Side-chain substitutions in a minibinder against a bacterial FMN reductase

The target was a bacterial FMN reductase (NADPH), or possibly one domain of it, with the sequence: MKLVVVSAGLSVPSSTRLLADRLAAAVVRRADAEVDVQVIEVRDLAVEIAHNLTNGFPGRALAAAQDAVTGADGLIVVTPVFSASYSGLFKSFFDVLDKDALTGKPVLLAATGGTARHSLVLDHALRPLFSYLRAVAVPTGVYAASEDWGAEGLAERIERAGQELASLMPKAGHRTEPRVVPFAEQLAALEP

The starting design was a 94-residue minibinder with the sequence: GLRGETEFLIEVAFDYFRIYKSGDTRRSQRVLQKMARYFKRHLSREELEEALRAIENGEFDAVFEREGEEYSQADIREVKEIIILFLEYLIENS

A model of the two together, with the target as the first chain:
Amino acid sequence: MKLVVVSAGLSVPSSTRLLADRLAAAVVRRADAEVDVQVIEVRDLAVEIAHNLTNGFPGRALAAAQDAVTGADGLIVVTPVFSASYSGLFKSFFDVLDKDALTGKPVLLAATGGTARHSLVLDHALRPLFSYLRAVAVPTGVYAASEDWGAEGLAERIERAGQELASLMPKAGHRTEPRVVPFAEQLAALEP
Amino acid sequence: GLRGETEFLIEVAFDYFRIYKSGDTRRSQRVLQKMARYFKRHLSREELEEALRAIENGEFDAVFEREGEEYSQADIREVKEIIILFLEYLIENS
């Protein structure tokens, strides 16, 4: 199984990455099969994201990240709260994905913030976005305020969300080899 | 300039090729459509013809080797053929 983690923290170290790592560990503990975990630090892609927004194409690093998200069996997404919402960088990464990249994909939604007052970001910003993208968000989202670190309630919520995502992730199954369509057919299908 | 746009075409063609060879036809078709819209908008017919001649004459072979560093020589040749067919398509439809 392939688990991809999208972390939009800006600093090193960041509480956003800490939450991302704890959520990934919880998924791994609850999975029935071996899990390959890949973490995408969105801040390392910021320039390529901006270029993709303006000219329509990713660079190599962004393209590899897009492939990883598209091919994932499960997704963890973690954003710091900026201006009462997901960060602009977080949103911009999802804006440059293929429109079908998340369709039917199990996703765990999470955010970090300075205060508990922004916990509604999960339901008011993140859940609507991922519903629009046609992802299958697990019922438990995780918000971590600065005061929540070390509290038993956060740890319990992380474990619950991790179990929910692990339960939705597809197990290894039979795969048919994809067929490559001749290039001339793709050219003929272009719209003027 | 035209040299810069031609190098960009080679770069995005390798991105397309990666997806194309994966067999994800919907995704590769969308990338190819974006390429067609971009280069039709940014290059005139005359510029497309000059890019085609320059690529056919080997003037960009160093760029193909650089962008194709992780690819076999057979794959690099296939990308070059894909670009030639793509430019011919754009020229005919410009």

All structures and binding effects described here were inferred by computation, and none was observed experimentally.

The site combined a largely hydrophobic stretch at the target's C terminus, from Arg179 to Pro192, a loop carrying Phe57 and Pro58, and charged residues including Arg60, Asp67, Asp98 and Asp100. The binder met it mainly through helices 1, 2 and 5. At each step, a script made one or more substitutions in the current lead, the best design up to that point.

Step 1 changed isoleucine 82 to methionine in helix 5, where the isoleucine lay against the target's Phe183. Predicted affinity decreased sharply, and the starting design was kept. The variant could not be placed reliably on the target. A flexible methionine may, on its own, have supported the aromatic ring less well than the stiffer, branched isoleucine.

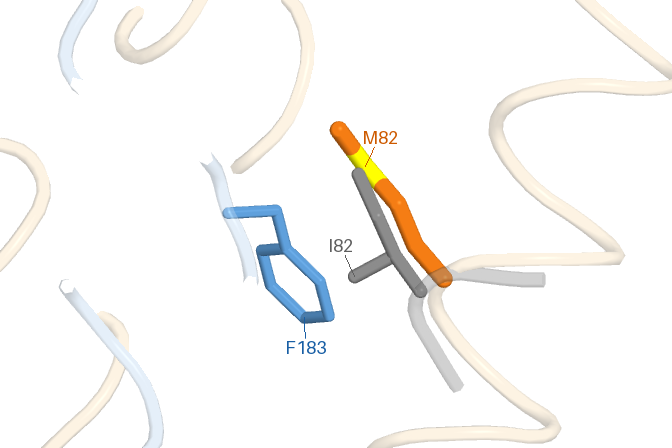
Isoleucine 82 to methionine beside target Phe183, with the old side chain in gray, the new one in orange and the target in blue. The close-ups each come from a single predicted structure, whose polar contacts are dashed; the text goes by what most predictions agree on, which may be fewer bonds.

Step 2 changed arginine 27 to lysine, leucine 32 to valine and methionine 35 to isoleucine, all in helix 2. Arg27 had formed a salt bridge with target Asp67 and touched Asp98, Leu32 had nestled among target Phe183, Gln186, Leu187 and Leu190, and Met35 had met target Phe57. The set was discarded after a large decrease in predicted affinity. No dependable binding arrangement emerged. Each substitution kept the chemical class but altered the shape, which suggests that fit mattered, although no single change could be blamed.

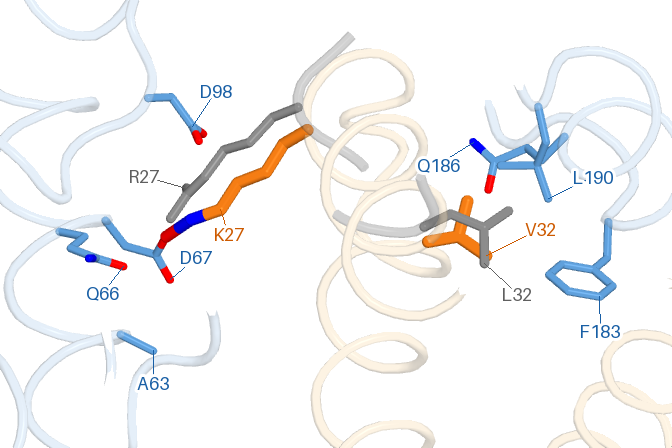
Leucine 32 to valine and arginine 27 to lysine, with target residues including Asp67, Asp98, Phe183 and Leu190.

Step 3 combined aspartate 15 to glutamate in helix 1, serine 28 to asparagine in helix 2 and isoleucine 82 to tryptophan. Asp15 had grazed target Pro58 and Ala63, Ser28 had hydrogen-bonded to target Gln186, and Ile82 had contacted target Phe183. Predicted affinity decreased steeply, so none was retained. The modelled complex was too uncertain to show new contacts. All three side chains grew, making crowding a plausible cause.

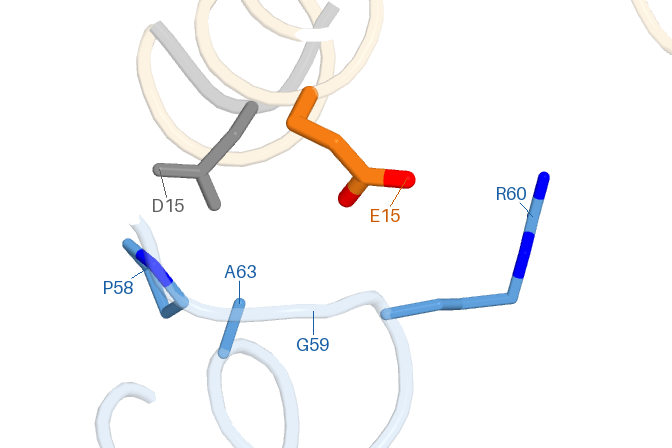
Aspartate 15 to glutamate, with target Pro58, Gly59, Arg60 and Ala63.

In step 4, arginine 27 to tyrosine replaced the side chain that paired with target Asp67 and rested against Asp98. A large decrease in predicted affinity followed, and arginine stayed. The binder had no well-defined position on the target. Tyrosine cannot form a salt bridge, and its neutral ring probably suited this acidic patch poorly.

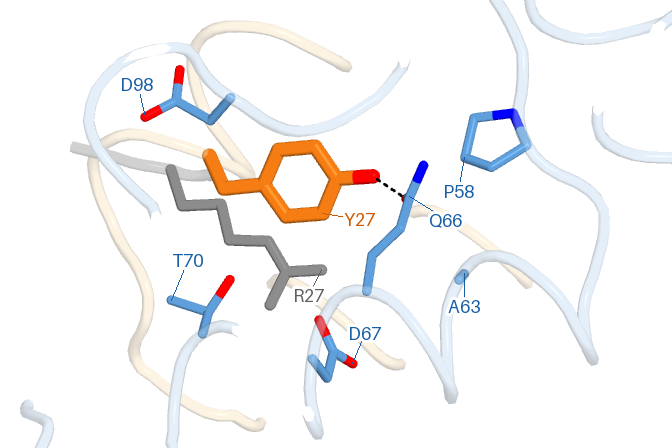
Arginine 27 to tyrosine, with target residues including Gln66, Asp67, Thr70 and Asp98.

Step 5 changed arginine 26 to lysine in helix 2, together with isoleucine 82 to methionine and leucine 85 to phenylalanine in helix 5. Arg26 had only brushed target Asp100, while Ile82 and Leu85 had both leaned on target Phe183. Predicted affinity increased, and this variant became the current lead. Lys26 and Met82 kept their predecessors' contacts, whereas Phe85 only skimmed target Phe183 and Leu187. The binder's Tyr20 also lost its hold on target Val181 and Pro182, so the contacts did not explain the gain. Because Met82 alone had been harmful, its effect apparently depended on one or both accompanying substitutions.

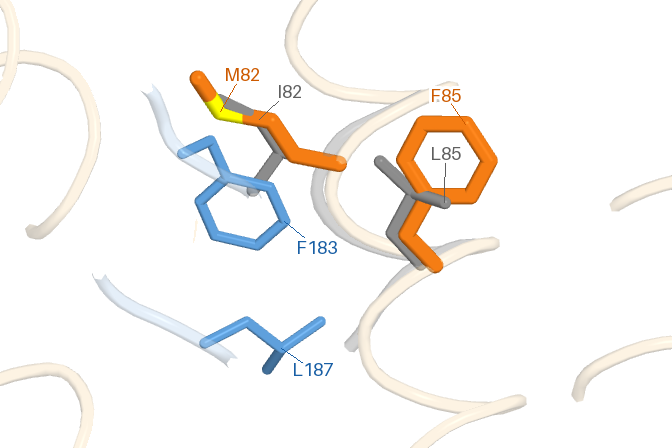
Leucine 85 to phenylalanine and isoleucine 82 to methionine, with target Phe183 and Leu187.

Step 6 changed phenylalanine 8 to asparagine in helix 1, where the ring had rested against target Phe57. Predicted affinity decreased greatly, and Phe8 was kept. No trustworthy complex was obtained. A small polar amide probably could not replace the hydrophobic contact between the aromatic rings.

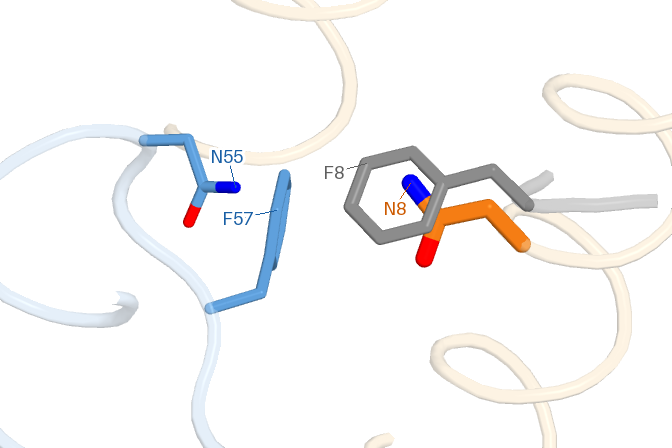
Phenylalanine 8 to asparagine, with target Asn55 and Phe57.

Step 7 brought together tyrosine 16 to phenylalanine in helix 1, glutamate 69 to arginine in a loop and tyrosine 89 to proline in helix 5. Tyr16 had touched target Phe183 and hydrogen-bonded to Gln186, Glu69 had no consistent target partner, and Tyr89 had covered target Leu187 and Leu190. The result was a large decrease in predicted affinity, and the set was dropped. The binding geometry was left unresolved. Proline may have disrupted helix 5, and phenylalanine lacks tyrosine's hydrogen-bonding hydroxyl, but the three effects could not be separated.

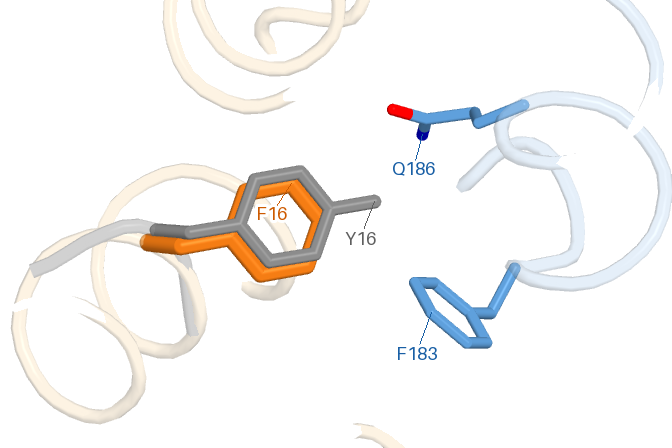
Tyrosine 16 to phenylalanine, with target Phe183 and Gln186.

Step 8 changed arginine 30 to histidine in helix 2. The arginine had formed salt bridges with target Asp98 and Asp100 while lying against the like-charged Lys99. Predicted affinity decreased sharply, leaving the current lead in place. New contacts could not be assigned with confidence. Histidine is shorter and mostly uncharged at neutral pH, so it probably could not engage the aspartates in the same way.

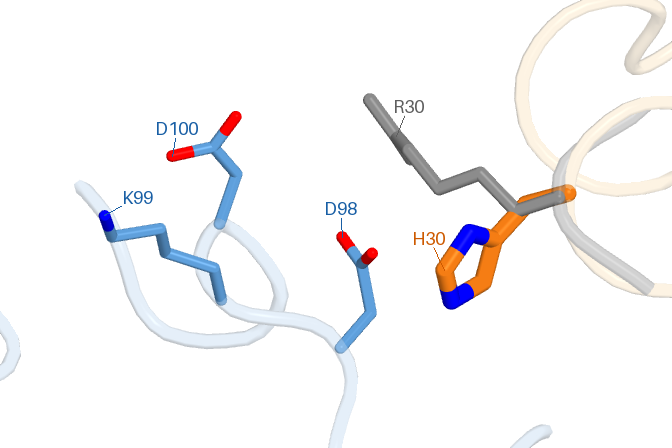
Arginine 30 to histidine, with target Asp98, Lys99 and Asp100.

In step 9, phenylalanine 85 to aspartate altered a residue in only glancing contact with target Phe183 and Leu187. Predicted affinity decreased, and Phe85 remained. Asp85 made similarly faint contacts, so these did not account for the loss. Placing a charge beside hydrophobic side chains may have carried a desolvation cost.

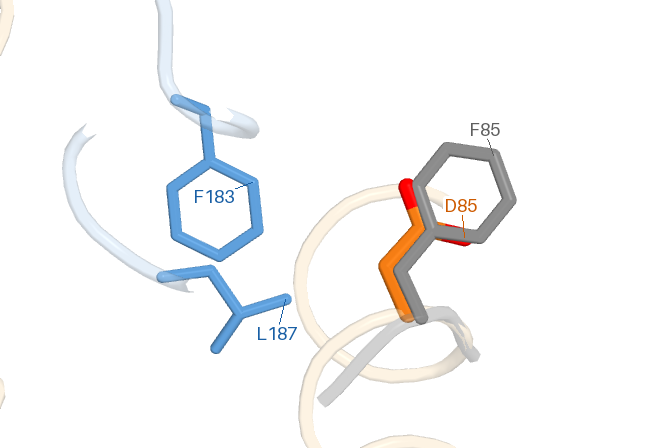
Phenylalanine 85 to aspartate, with target Phe183 and Leu187.

Step 10 changed tyrosine 89 to tryptophan, where the tyrosine had lain across target Leu187 and Leu190. Predicted affinity was essentially unchanged, and the substitution was not adopted. Trp89 kept those contacts and also reached target Glu191 and Pro192. Either ring seemed sufficient to cover the leucines, with the extra reach adding little.

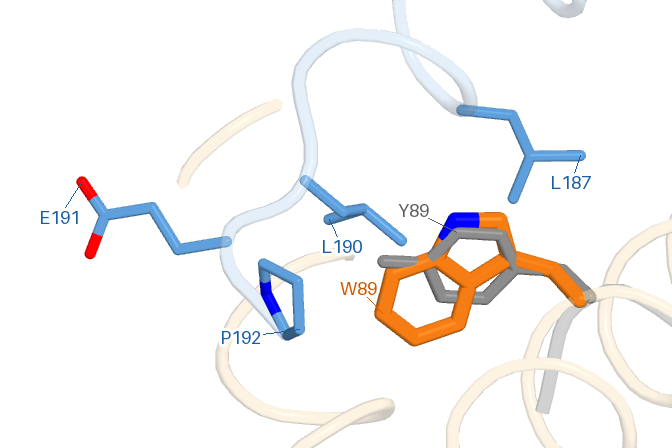
Tyrosine 89 to tryptophan, with target Leu187, Leu190, Glu191 and Pro192.

Step 11 changed threonine 25 to asparagine in helix 2, where the threonine had touched target Val181. An increase in predicted affinity made this variant the current lead. Asn25 hydrogen-bonded to the backbone of target Arg179 and Val181, lay against Val180 and Val181, and bonded through its own backbone to target Gln186. The binder's Tyr20 regained its hydrogen bond to the Val181 backbone but lost contact with Gln186. An amide can both donate and accept hydrogen bonds, which probably suited the exposed backbone of this target loop.

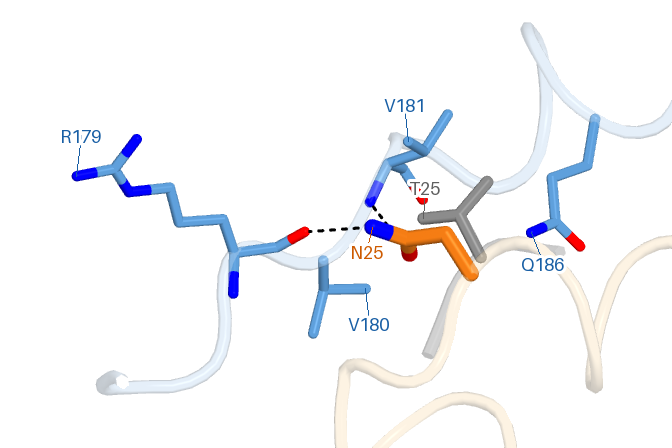
Threonine 25 to asparagine, with target Arg179, Val180, Val181 and Gln186.

Step 12 changed aspartate 15 to asparagine, at a position that by then sat against target Pro58. Predicted affinity increased, and Asn15 was carried forward. It kept the proline contact, while the backbone of binder Glu67 gained a hydrogen bond to target Arg60 and binder Phe8 lost contact with target Asn55. The unchanged local contact offered no explanation, but removing a negative charge may have eased repulsion from acidic target residues such as Asp67.

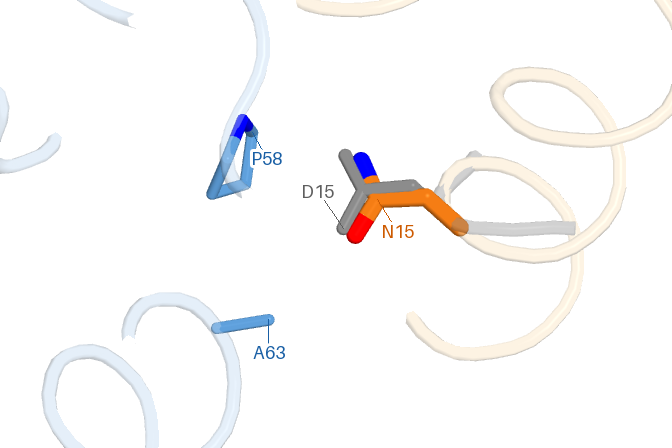
Aspartate 15 to asparagine, with target Pro58 and Ala63.

Step 13 combined tyrosine 20 to methionine in helix 1 with two reversions, asparagine 25 to threonine and phenylalanine 85 to leucine. Tyr20 had contacted target Val180, Pro182 and Phe183 and hydrogen-bonded to the backbone of Val181 and Phe183. Asn25 had bonded to the same loop, and Phe85 had grazed target Phe183 and Leu187. Predicted affinity decreased, and the current lead stood. Met20 and Leu85 touched only target Phe183, and Thr25 only target Val181. Binder Leu32 also lost target Leu187, and binder Glu67 its backbone bond to target Arg60. Losing the hydrogen bonds to the loop probably contributed, in line with step 11, although the individual shares were unknown.

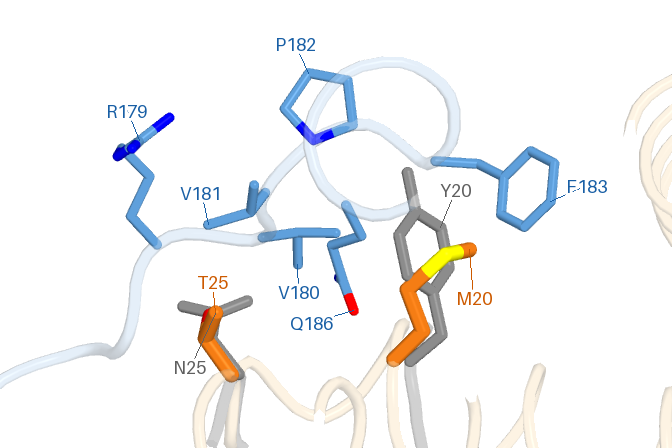
Tyrosine 20 to methionine and asparagine 25 to threonine, with target Arg179 through Phe183 and Gln186.

In step 14, tyrosine 89 to isoleucine replaced the ring spanning target Leu187 and Leu190. Tyrosine was retained after predicted affinity decreased. Ile89 reached only Leu187, although the binder's Ala36 and Phe86 now touched Leu190 and Leu187, respectively. Taken with the tolerance of tryptophan, this suggested that the position needed a ring broad enough to cover both leucines.

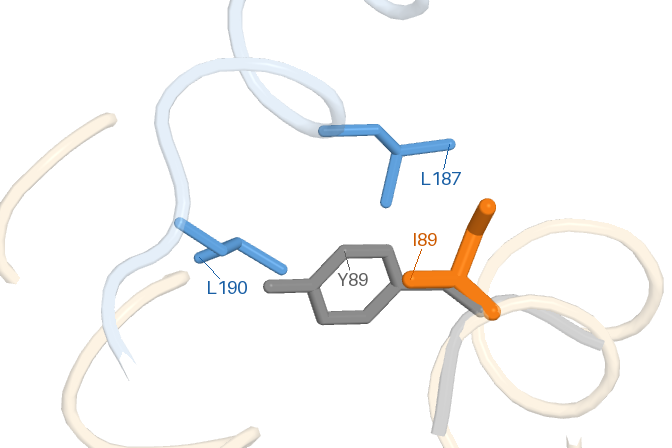
Tyrosine 89 to isoleucine, with target Leu187 and Leu190.

Step 15 changed leucine 32 to asparagine, where the leucine had sat among target Phe183, Gln186, Leu187 and Leu190. Predicted affinity decreased steeply, and the substitution was rejected. Asn32 touched only Leu190. Binder Phe85 gained firmer contact with target Phe183, and binder Glu67 lost its backbone bond to target Arg60. The polar amide probably left this hydrophobic face poorly covered.

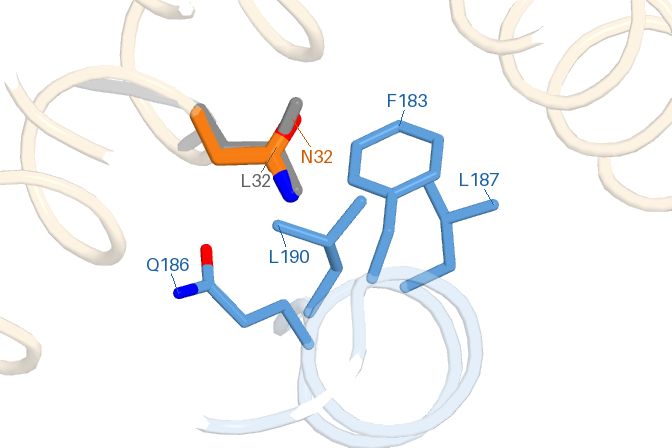
Leucine 32 to asparagine, with target Phe183, Gln186, Leu187 and Leu190.

The best design overall was the one reached in step 12: GLRGETEFLIEVAFNYFRIYKSGDNKRSQRVLQKMARYFKRHLSREELEEALRAIENGEFDAVFEREGEEYSQADIREVKEMIIFFLEYLIENS

It differed from the start by aspartate 15 to asparagine, threonine 25 to asparagine, arginine 26 to lysine, isoleucine 82 to methionine and leucine 85 to phenylalanine. Together these gave a large increase in predicted affinity and a confidently modelled interface.

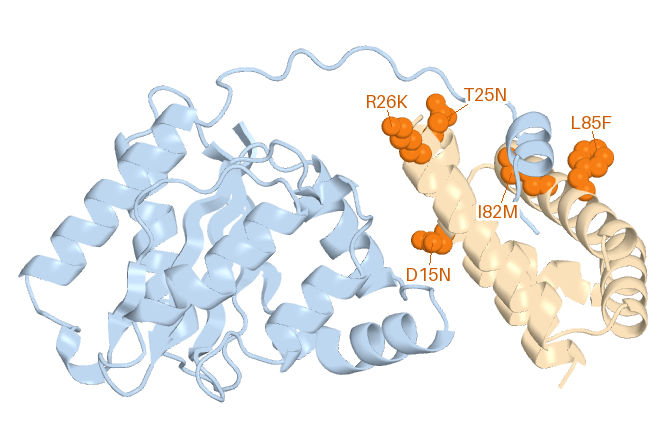
The whole final complex, with the target in pale blue, the binder in pale orange and the side chains that differ from the start as orange spheres.

The predictions favored hydrophobic cover over two parts of this target. At the target's Phe183, Leu187 and Leu190, this meant binder Leu32 and a broad aromatic side chain at position 89, alongside Tyr16 and Met82, the methionine being favored only in company with Lys26 and Phe85. At target Phe57, it meant binder Phe8, flanked by Val12, Met35 and Tyr38. Among polar interactions, the predictions favored binder Arg27 and Arg30 opposite the target's aspartates, Tyr20 and Asn25 bonding to the target backbone between Arg179 and Phe183, and a neutral amide at binder position 15. They disfavored removing either arginine, placing small polar or acidic side chains at binder positions 8, 32 and 85, and shrinking the side chain at 89.